# Design review: a nanobody against a Parabacteroides thioredoxin

The target is the thiol reductase thioredoxin of an unclassified Parabacteroides.

Target sequence: MGTIHLNKESFAARVSDVLESGQWKYLGDKPAIIDFFATWCGPCQALAPTLDAAAERFADQIYVYKVDVDEEPELASLFNIRSIPTLLFVPMQGKPKINVGLMSKSDIDFAVKNVLLQK

Starting nanobody, numbered sequentially along the chain: QVQLVESVGGLVQPGDSLRLSCAASGPTRHIKVVAWFRQVPGKEREFVSHIKKDGSTKYADSVEGRFTISRDSAKRTVYLQMNTLAPEDTAAYYCAAKFLLTPRNIRVEDYDSWGQGTLVTVSS

Backbone model:
């Protein structure tokens, strides 16, 4: 399964209705990565193939979502996104964890294995 | 995987000092923060101290001035120097590592990897 673009509505259905409820509760049945990006962002474009590959590599274990910050300013504000790309790592329990900036394949794999898929 | 191993704790008298170490192994470049927590039986784990990758430190009010956290990057080891120990400091001490950012660094949920703990007993 490849990457999945989110808007405010699909974010509320797939990830969390926190914009409405005010409380973080993850709704997915697998952990997730969410890539906050913009189409004009060179580093975001450089990251995209790495994320596509991770989505295939971990297809049965995680979801990989993308949020365009120009199209979804409320979602960007919700997580205080101040620079792009920013990757959100969403575990099954607890609040999302954040990496600001690019991540290599090995950085992504480490985070998936050790933060999202632990033990 | 990142593994964290605490040094052996011990039994000490009030007023004594003890230094704990936390040796990290594996892909340690991913560690953003190392912290010490402690737990008295029947209570929740509580924050003691942390040291960030940039060297900045923070202490719980109950230990500030008595405990010092430090790091030897060459040895991949973080230390907790505990001075002027009191019976109230009796606890299992845990080393923890954080691999990604969160808004705070003092909560158990902020940390991704944990040592197995080491017992420090200060006689009453």

All structures and binding effects described here are computed predictions, and none has been measured.

## CDR3 near the target's K95 and K97

The first design makes two CDR3 replacements, R to Y at position 104 and R to E at position 107, and the prediction is that they hurt binding badly. Binder R104 has no steady target contact, while R107 sits near the like charge of target K95. Reversing that charge should ease repulsion, yet the pair yields no reliable pose, and the contacts do not say why. The starting nanobody remains the template.

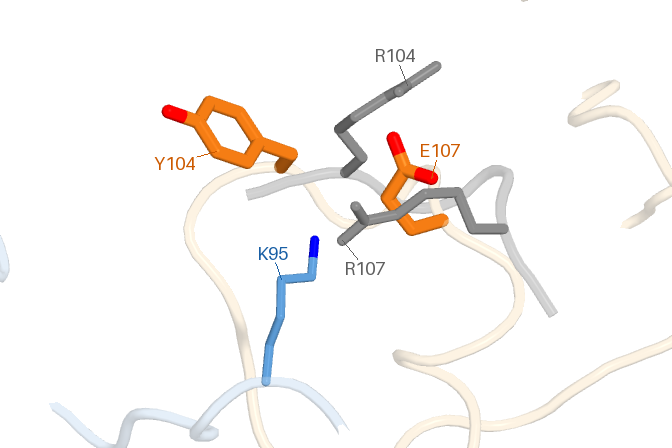
R to E at 107 and R to Y at 104 near target K95, with old side chains gray, new ones orange and target residues blue. Throughout, dashed lines are the polar contacts of just the one model drawn; the discussion ignores those that don't recur across predictions.

Changing E to W at position 109 and D to V at position 110 greatly reduces predicted binding relative to the template. Binder E109 makes a backbone hydrogen bond to target K97, which binder D110 only grazes. The new design cannot be placed with confidence. Trading two acids for hydrophobic residues beside a lysine plausibly costs favorable electrostatics, and neither replacement is kept.

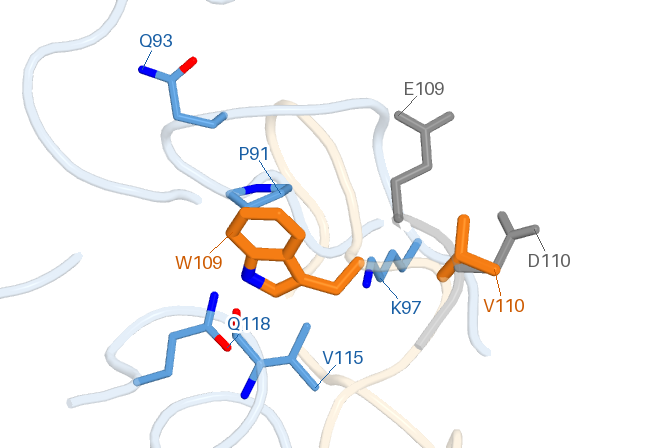
D to V at 110 and E to W at 109, laid onto the earlier pose, with target P91, Q93, K97, V115 and Q118.

Replacing F with V at position 99 and E with Y at position 109 renders the binder far less sticky in the model. Binder F99 lies against F110, N114 and V115 on a target helix, a surface that valine is probably too short to cover. The acid near target K97 goes too, so the blame cannot be divided. No dependable pose emerges, and the template stands.

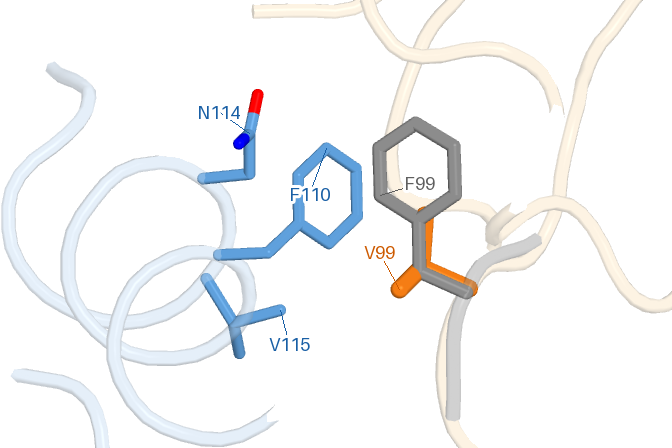
F to V at 99, with target F110, N114 and V115.

## CDR1 and the target's strand at I98

With H to R at position 30 and L to Y at position 101, the binder is expected to bind much less tightly. H30, in CDR1, rests on target D107 and F110. L101, in CDR3, touches target I98 and hydrogen-bonds to it backbone to backbone. Arginine could in principle pair with the aspartate, but the model finds no convincing arrangement in which to judge either replacement. Both are dropped.

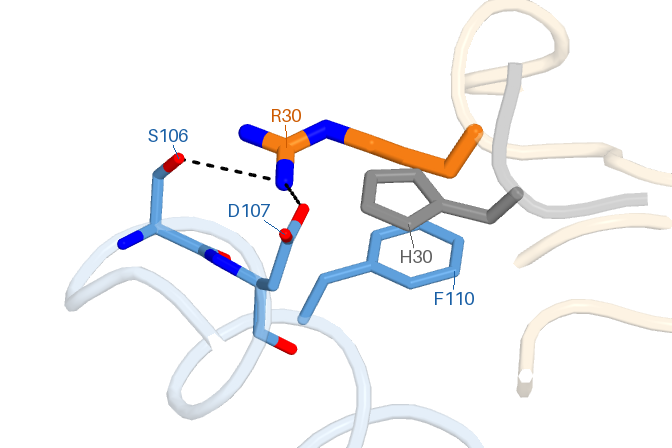
H to R at 30, with target S106, D107 and F110.

P to V at position 27 with L to P at position 101 gives a much worse predicted binder. P27, in CDR1, leans on target F110, and its ring restricts the loop's shape. At 101, proline lacks an amide hydrogen and constrains the backbone, which could disrupt pairing with target I98. The pose becomes too uncertain to test that idea, and the template is unchanged.

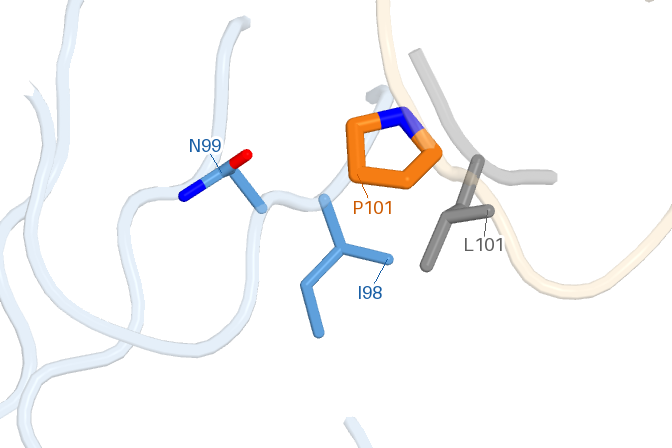
L to P at 101, with target I98 and N99.

## In and around the CDR3 hydrophobic segment

The next design changes K to L at position 52 and L to F at position 100, and the computed verdict is roughly neutral for binding. Position 52, in CDR2, has no steady target contact either way. Binder L100 sits against target F89, K97 and V115, and phenylalanine keeps these while also reaching N99 and A111.

The pose shifts, with binder K32 taking over the salt bridge to target D107 from R29, and framework V2 leaving target F110. The site appears to have room for a ring, but the template stays as it is.

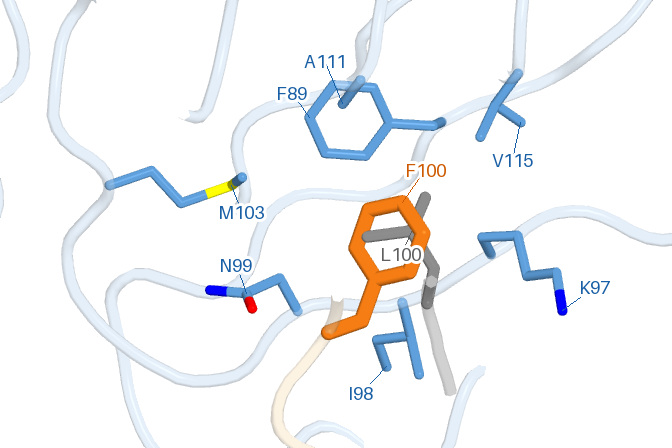
L to F at 100, with target F89, K97, I98, N99, M103, A111 and V115.

L to I at position 100 together with L to F at position 101 seems, in the model, to hurt binding severely. These neighbors hold the target's F89 patch and its I98 strand, respectively, and the new design has no trustworthy pose. Both positions stay hydrophobic, so shape may be the issue, for instance isoleucine's branch close to the backbone. The pair is set aside.

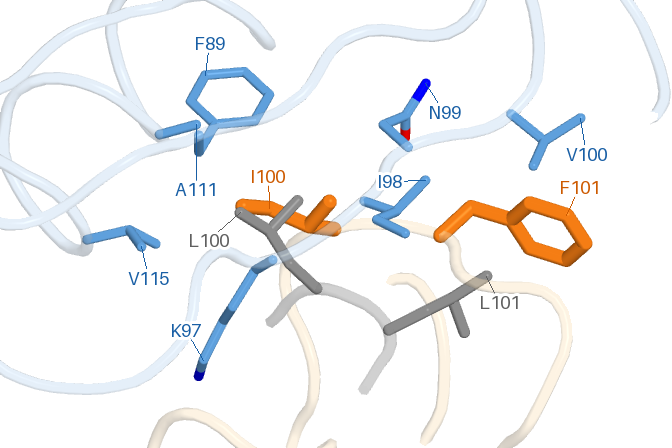
L to I at 100 and L to F at 101, with target F89, K97, I98, N99, V100, A111 and V115.

Changing K to A at position 98 and I to L at position 106 improves predicted binding over the template. Neither CDR3 position steadily touches the target, before or after. Elsewhere, binder D110 settles against target K97 with a backbone hydrogen bond, while V2 loses target F110 and L101 keeps only its backbone bond to I98.

The effect is presumably indirect, perhaps through loop shape or through having less positive charge near the target's lysines. This design becomes the template, carrying both replacements.

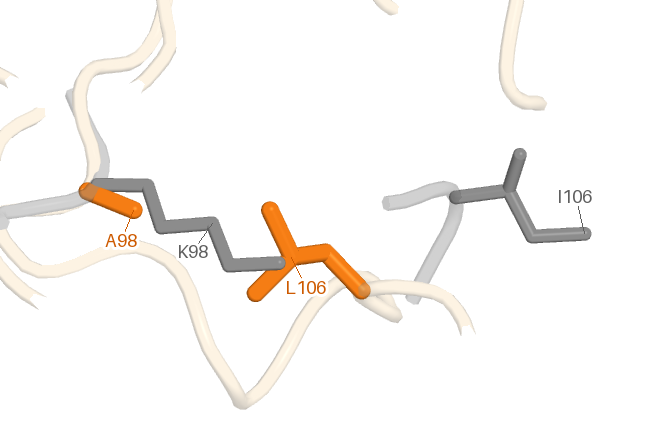
K to A at 98 and I to L at 106, with no target residue close enough to be drawn.

F to V at position 99 with T to V at position 102 leaves the modelled binder far less sticky toward the target. Binder T102 lies against target K97, and valine keeps its size but removes its hydroxyl. Valine at 99 again takes the ring off the target's helix, and again the pose is unresolved. That repetition casts suspicion on position 99 without isolating it. Neither replacement carries forward.

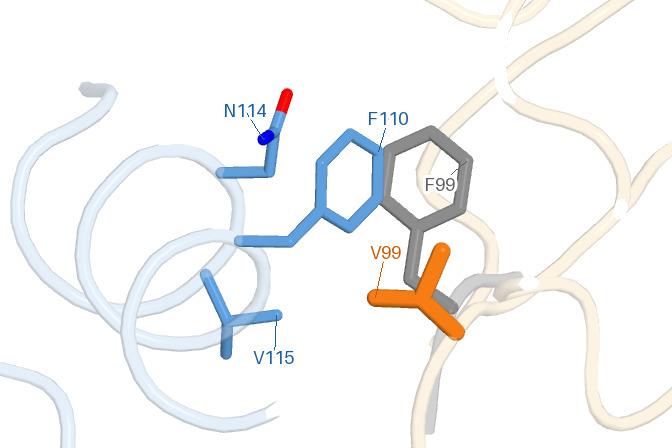
F to V at 99, with target F110, N114 and V115.

## The helix around F110 and the adjoining strand

With H to Y at position 30 and T to Y at position 102, binding is expected to be much weaker. Binder Y30 extends the histidine's contact with target F110 to S106 and D107, and Y102 reaches I98 as well as K97. However, binder L101 exchanges its backbone bond to target I98 for bonds to N99 and V100, and the hydrogen bonds from R29 to target S106 and from D110 to target K97 disappear. The larger rings may push the strand pairing out of register, so the template is retained despite their wider reach.

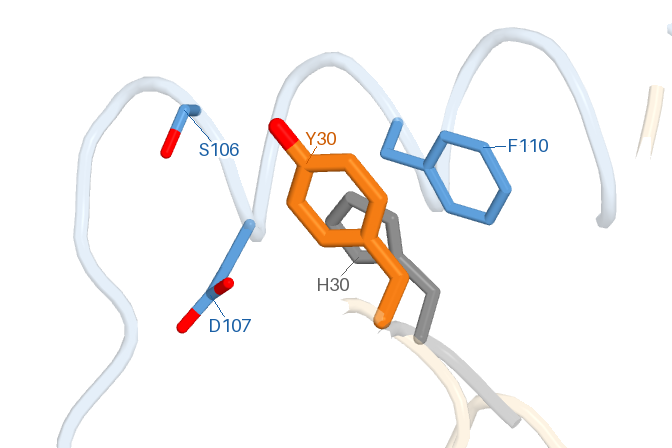
H to Y at 30, with target S106, D107 and F110.

R to Y at position 29 with F to T at position 99 makes a worse predicted binder. Binder R29 hydrogen-bonds to target S106, which tyrosine merely brushes. Threonine at 99 keeps target F110 but loses N114 and V115. The pose shifts, and although binder K32 gains a salt bridge to target D107, L101 loses its bond to I98 and T102 leaves K97. Both replacements seem to loosen the hold on the helix, and neither is adopted.

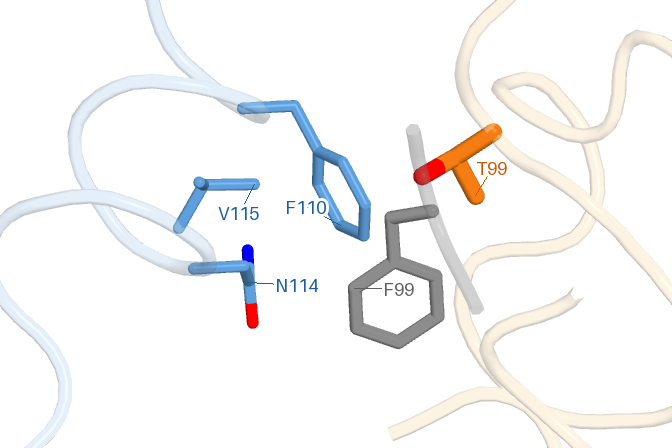
F to T at 99, with target F110, N114 and V115.

For L to Y at position 101 with D to E at position 112, the predicted verdict is about neutral. Binder Y101 preserves the backbone bond to target I98, an interaction that needs no particular side-chain group. The longer E112 keeps the salt bridge to target K97 and also touches V115, while E109 replaces D110 as a hydrogen-bond partner of that lysine.

Tyrosine at 101 is therefore tolerable here, which hints that arginine at 30 drives the earlier loss, though the templates differ. The current template stays.

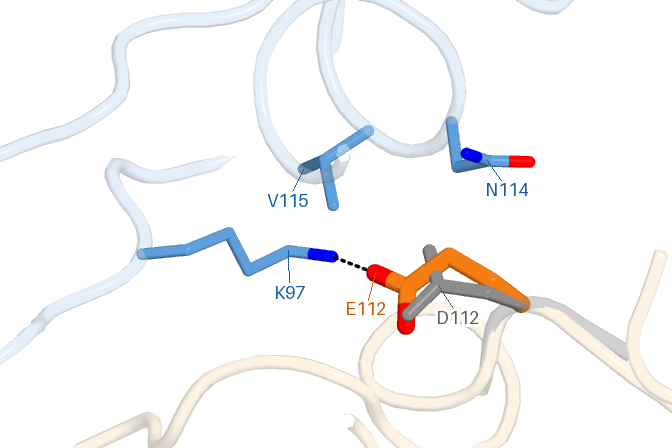
D to E at 112, with target K97, N114 and V115.

P to G at position 27 plus F to L at position 99 appears to hurt computed binding. Glycine hardly reaches target F110, where proline makes a firm contact. Leucine still meets target F110, N114 and V115, but binder T102 and D110 no longer rest against target K97. A floppier CDR1 or a smaller surface at 99 could account for the decline, and the pair is not kept.

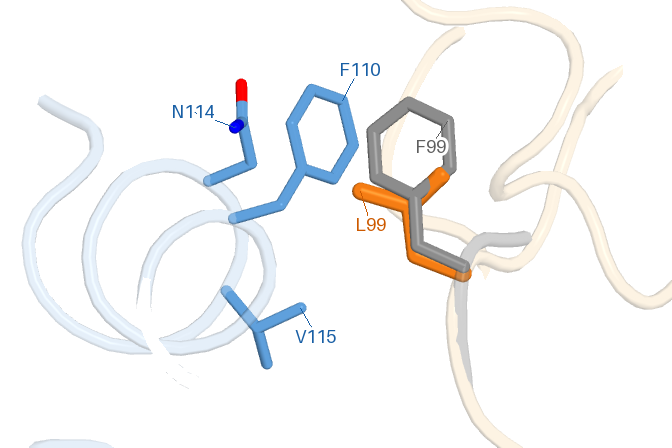
F to L at 99, with target F110, N114 and V115.

Changing H to F at position 30 and L to A at position 100 sharply reduces predicted binding against the template. Phenylalanine offers target F110 a ring but lacks histidine's polar nitrogens, and alanine is probably too small to span target F89, K97 and V115. With no credible pose, these remain guesses, and the template holds.

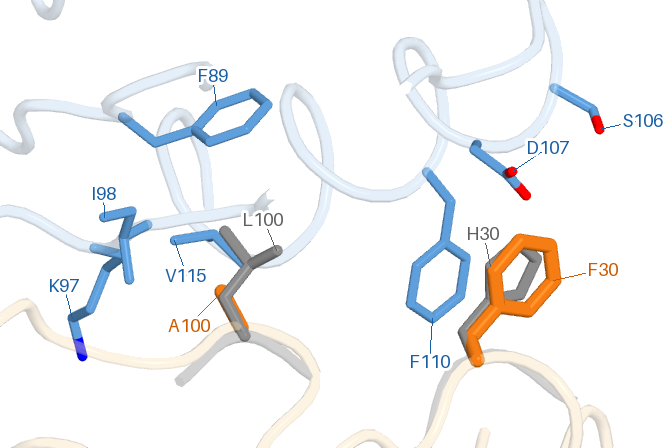
L to A at 100 and H to F at 30, with target F89, K97, I98, S106, D107, F110 and V115.

G in place of L at position 100, with S in place of D at position 110, makes the binder far less sticky by prediction. Glycine removes the side chain that covers the target's F89 patch, and serine removes an acid that lies against target K97. The model cannot settle on a pose. As with alanine, an unfilled hydrophobic site is a likely contributor. Both replacements are discarded.

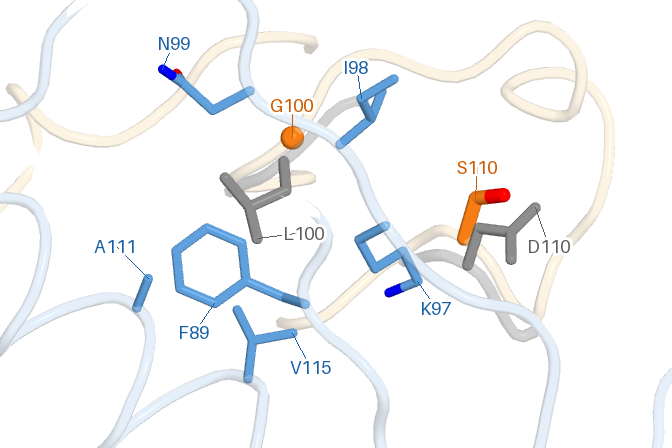
L to G at 100 and D to S at 110, laid onto the earlier pose, with target F89, K97, I98, N99, A111 and V115.

With P to V at position 27 and F to L at position 99, the binder is expected to bind far less tightly. Both original residues contact target F110, and the design has no reliable placement. It differs from the glycine and leucine design only at 27, so in this setting valine fares worse than glycine, perhaps because its branch suits the loop poorly. The template is unchanged.

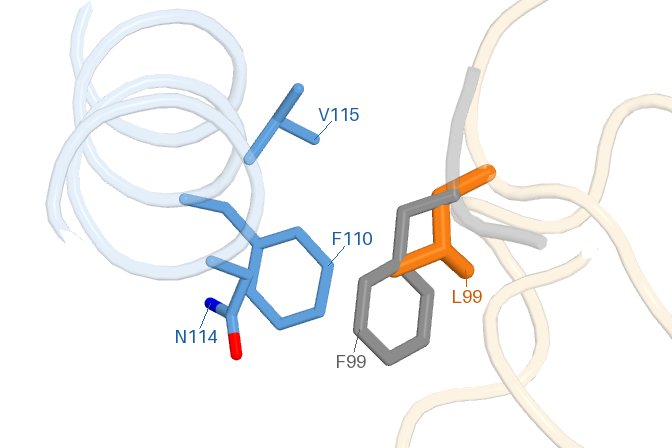
F to L at 99, with target F110, N114 and V115.

## CDR3 beside the target's K95

L to I at position 106 with R to E at position 107 gives a better predicted binder. Position 106 regains its starting residue and still has no steady target contact. Binder E107 has none either, but the like-charge encounter between R107 and target K95 is gone. Binder E109 takes over from D110 in hydrogen-bonding to target K97.

Relief of repulsion is a reasonable explanation. The first design also carries E107, so its poor result may stem from tyrosine at 104 or from still having lysine at 98. This design becomes the template.

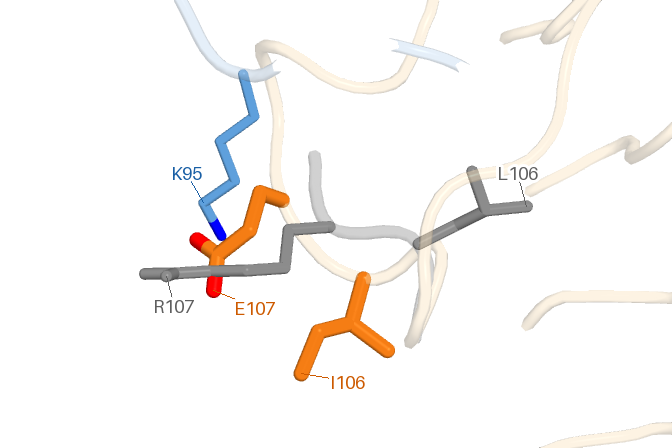
R to E at 107 and L to I at 106, with target K95.

## What this target wants

The best design overall is that last template: QVQLVESVGGLVQPGDSLRLSCAASGPTRHIKVVAWFRQVPGKEREFVSHIKKDGSTKYADSVEGRFTISRDSAKRTVYLQMNTLAPEDTAAYYCAAAFLLTPRNIEVEDYDSWGQGTLVTVSS

It differs from the start only by K to A at position 98 and R to E at position 107. It is predicted to bind far better, with moderate confidence in the modelled interface.

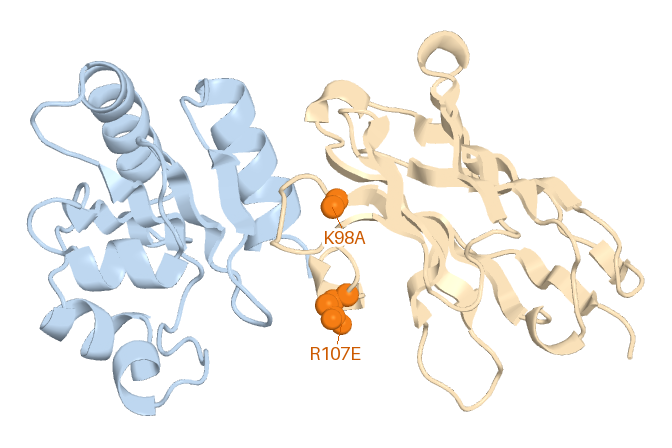
The whole final complex, with the target pale blue, the binder pale orange and the side chains that differ from the start as orange spheres.

The predictions favor a large aromatic residue at binder position 99, against target F110, N114 and V115. Position 100 suits leucine or phenylalanine, against target F89, K97 and V115. Position 101 supplies a backbone bond to target I98 and accepts leucine or tyrosine. In CDR1, the favored set is P27 and H30 on target F110, with R29 bonding to S106 and D107.

Near the target's K95 and K97, the predictions favor a less positive CDR3: alanine at 98, glutamate at 107, the acids at 109 and 110 retained, and an acid at 112 for the salt bridge to K97. In the best design, binder D112 also makes a backbone hydrogen bond to target Q118.

They disfavor smaller residues at 99, isoleucine or very small residues at 100, proline at 101, valine at 27, and added bulk at 30 and 102 that may disturb the strand pairing. Because every design changes two positions at once, these are patterns across pairs, and no single replacement has been assessed alone against its template.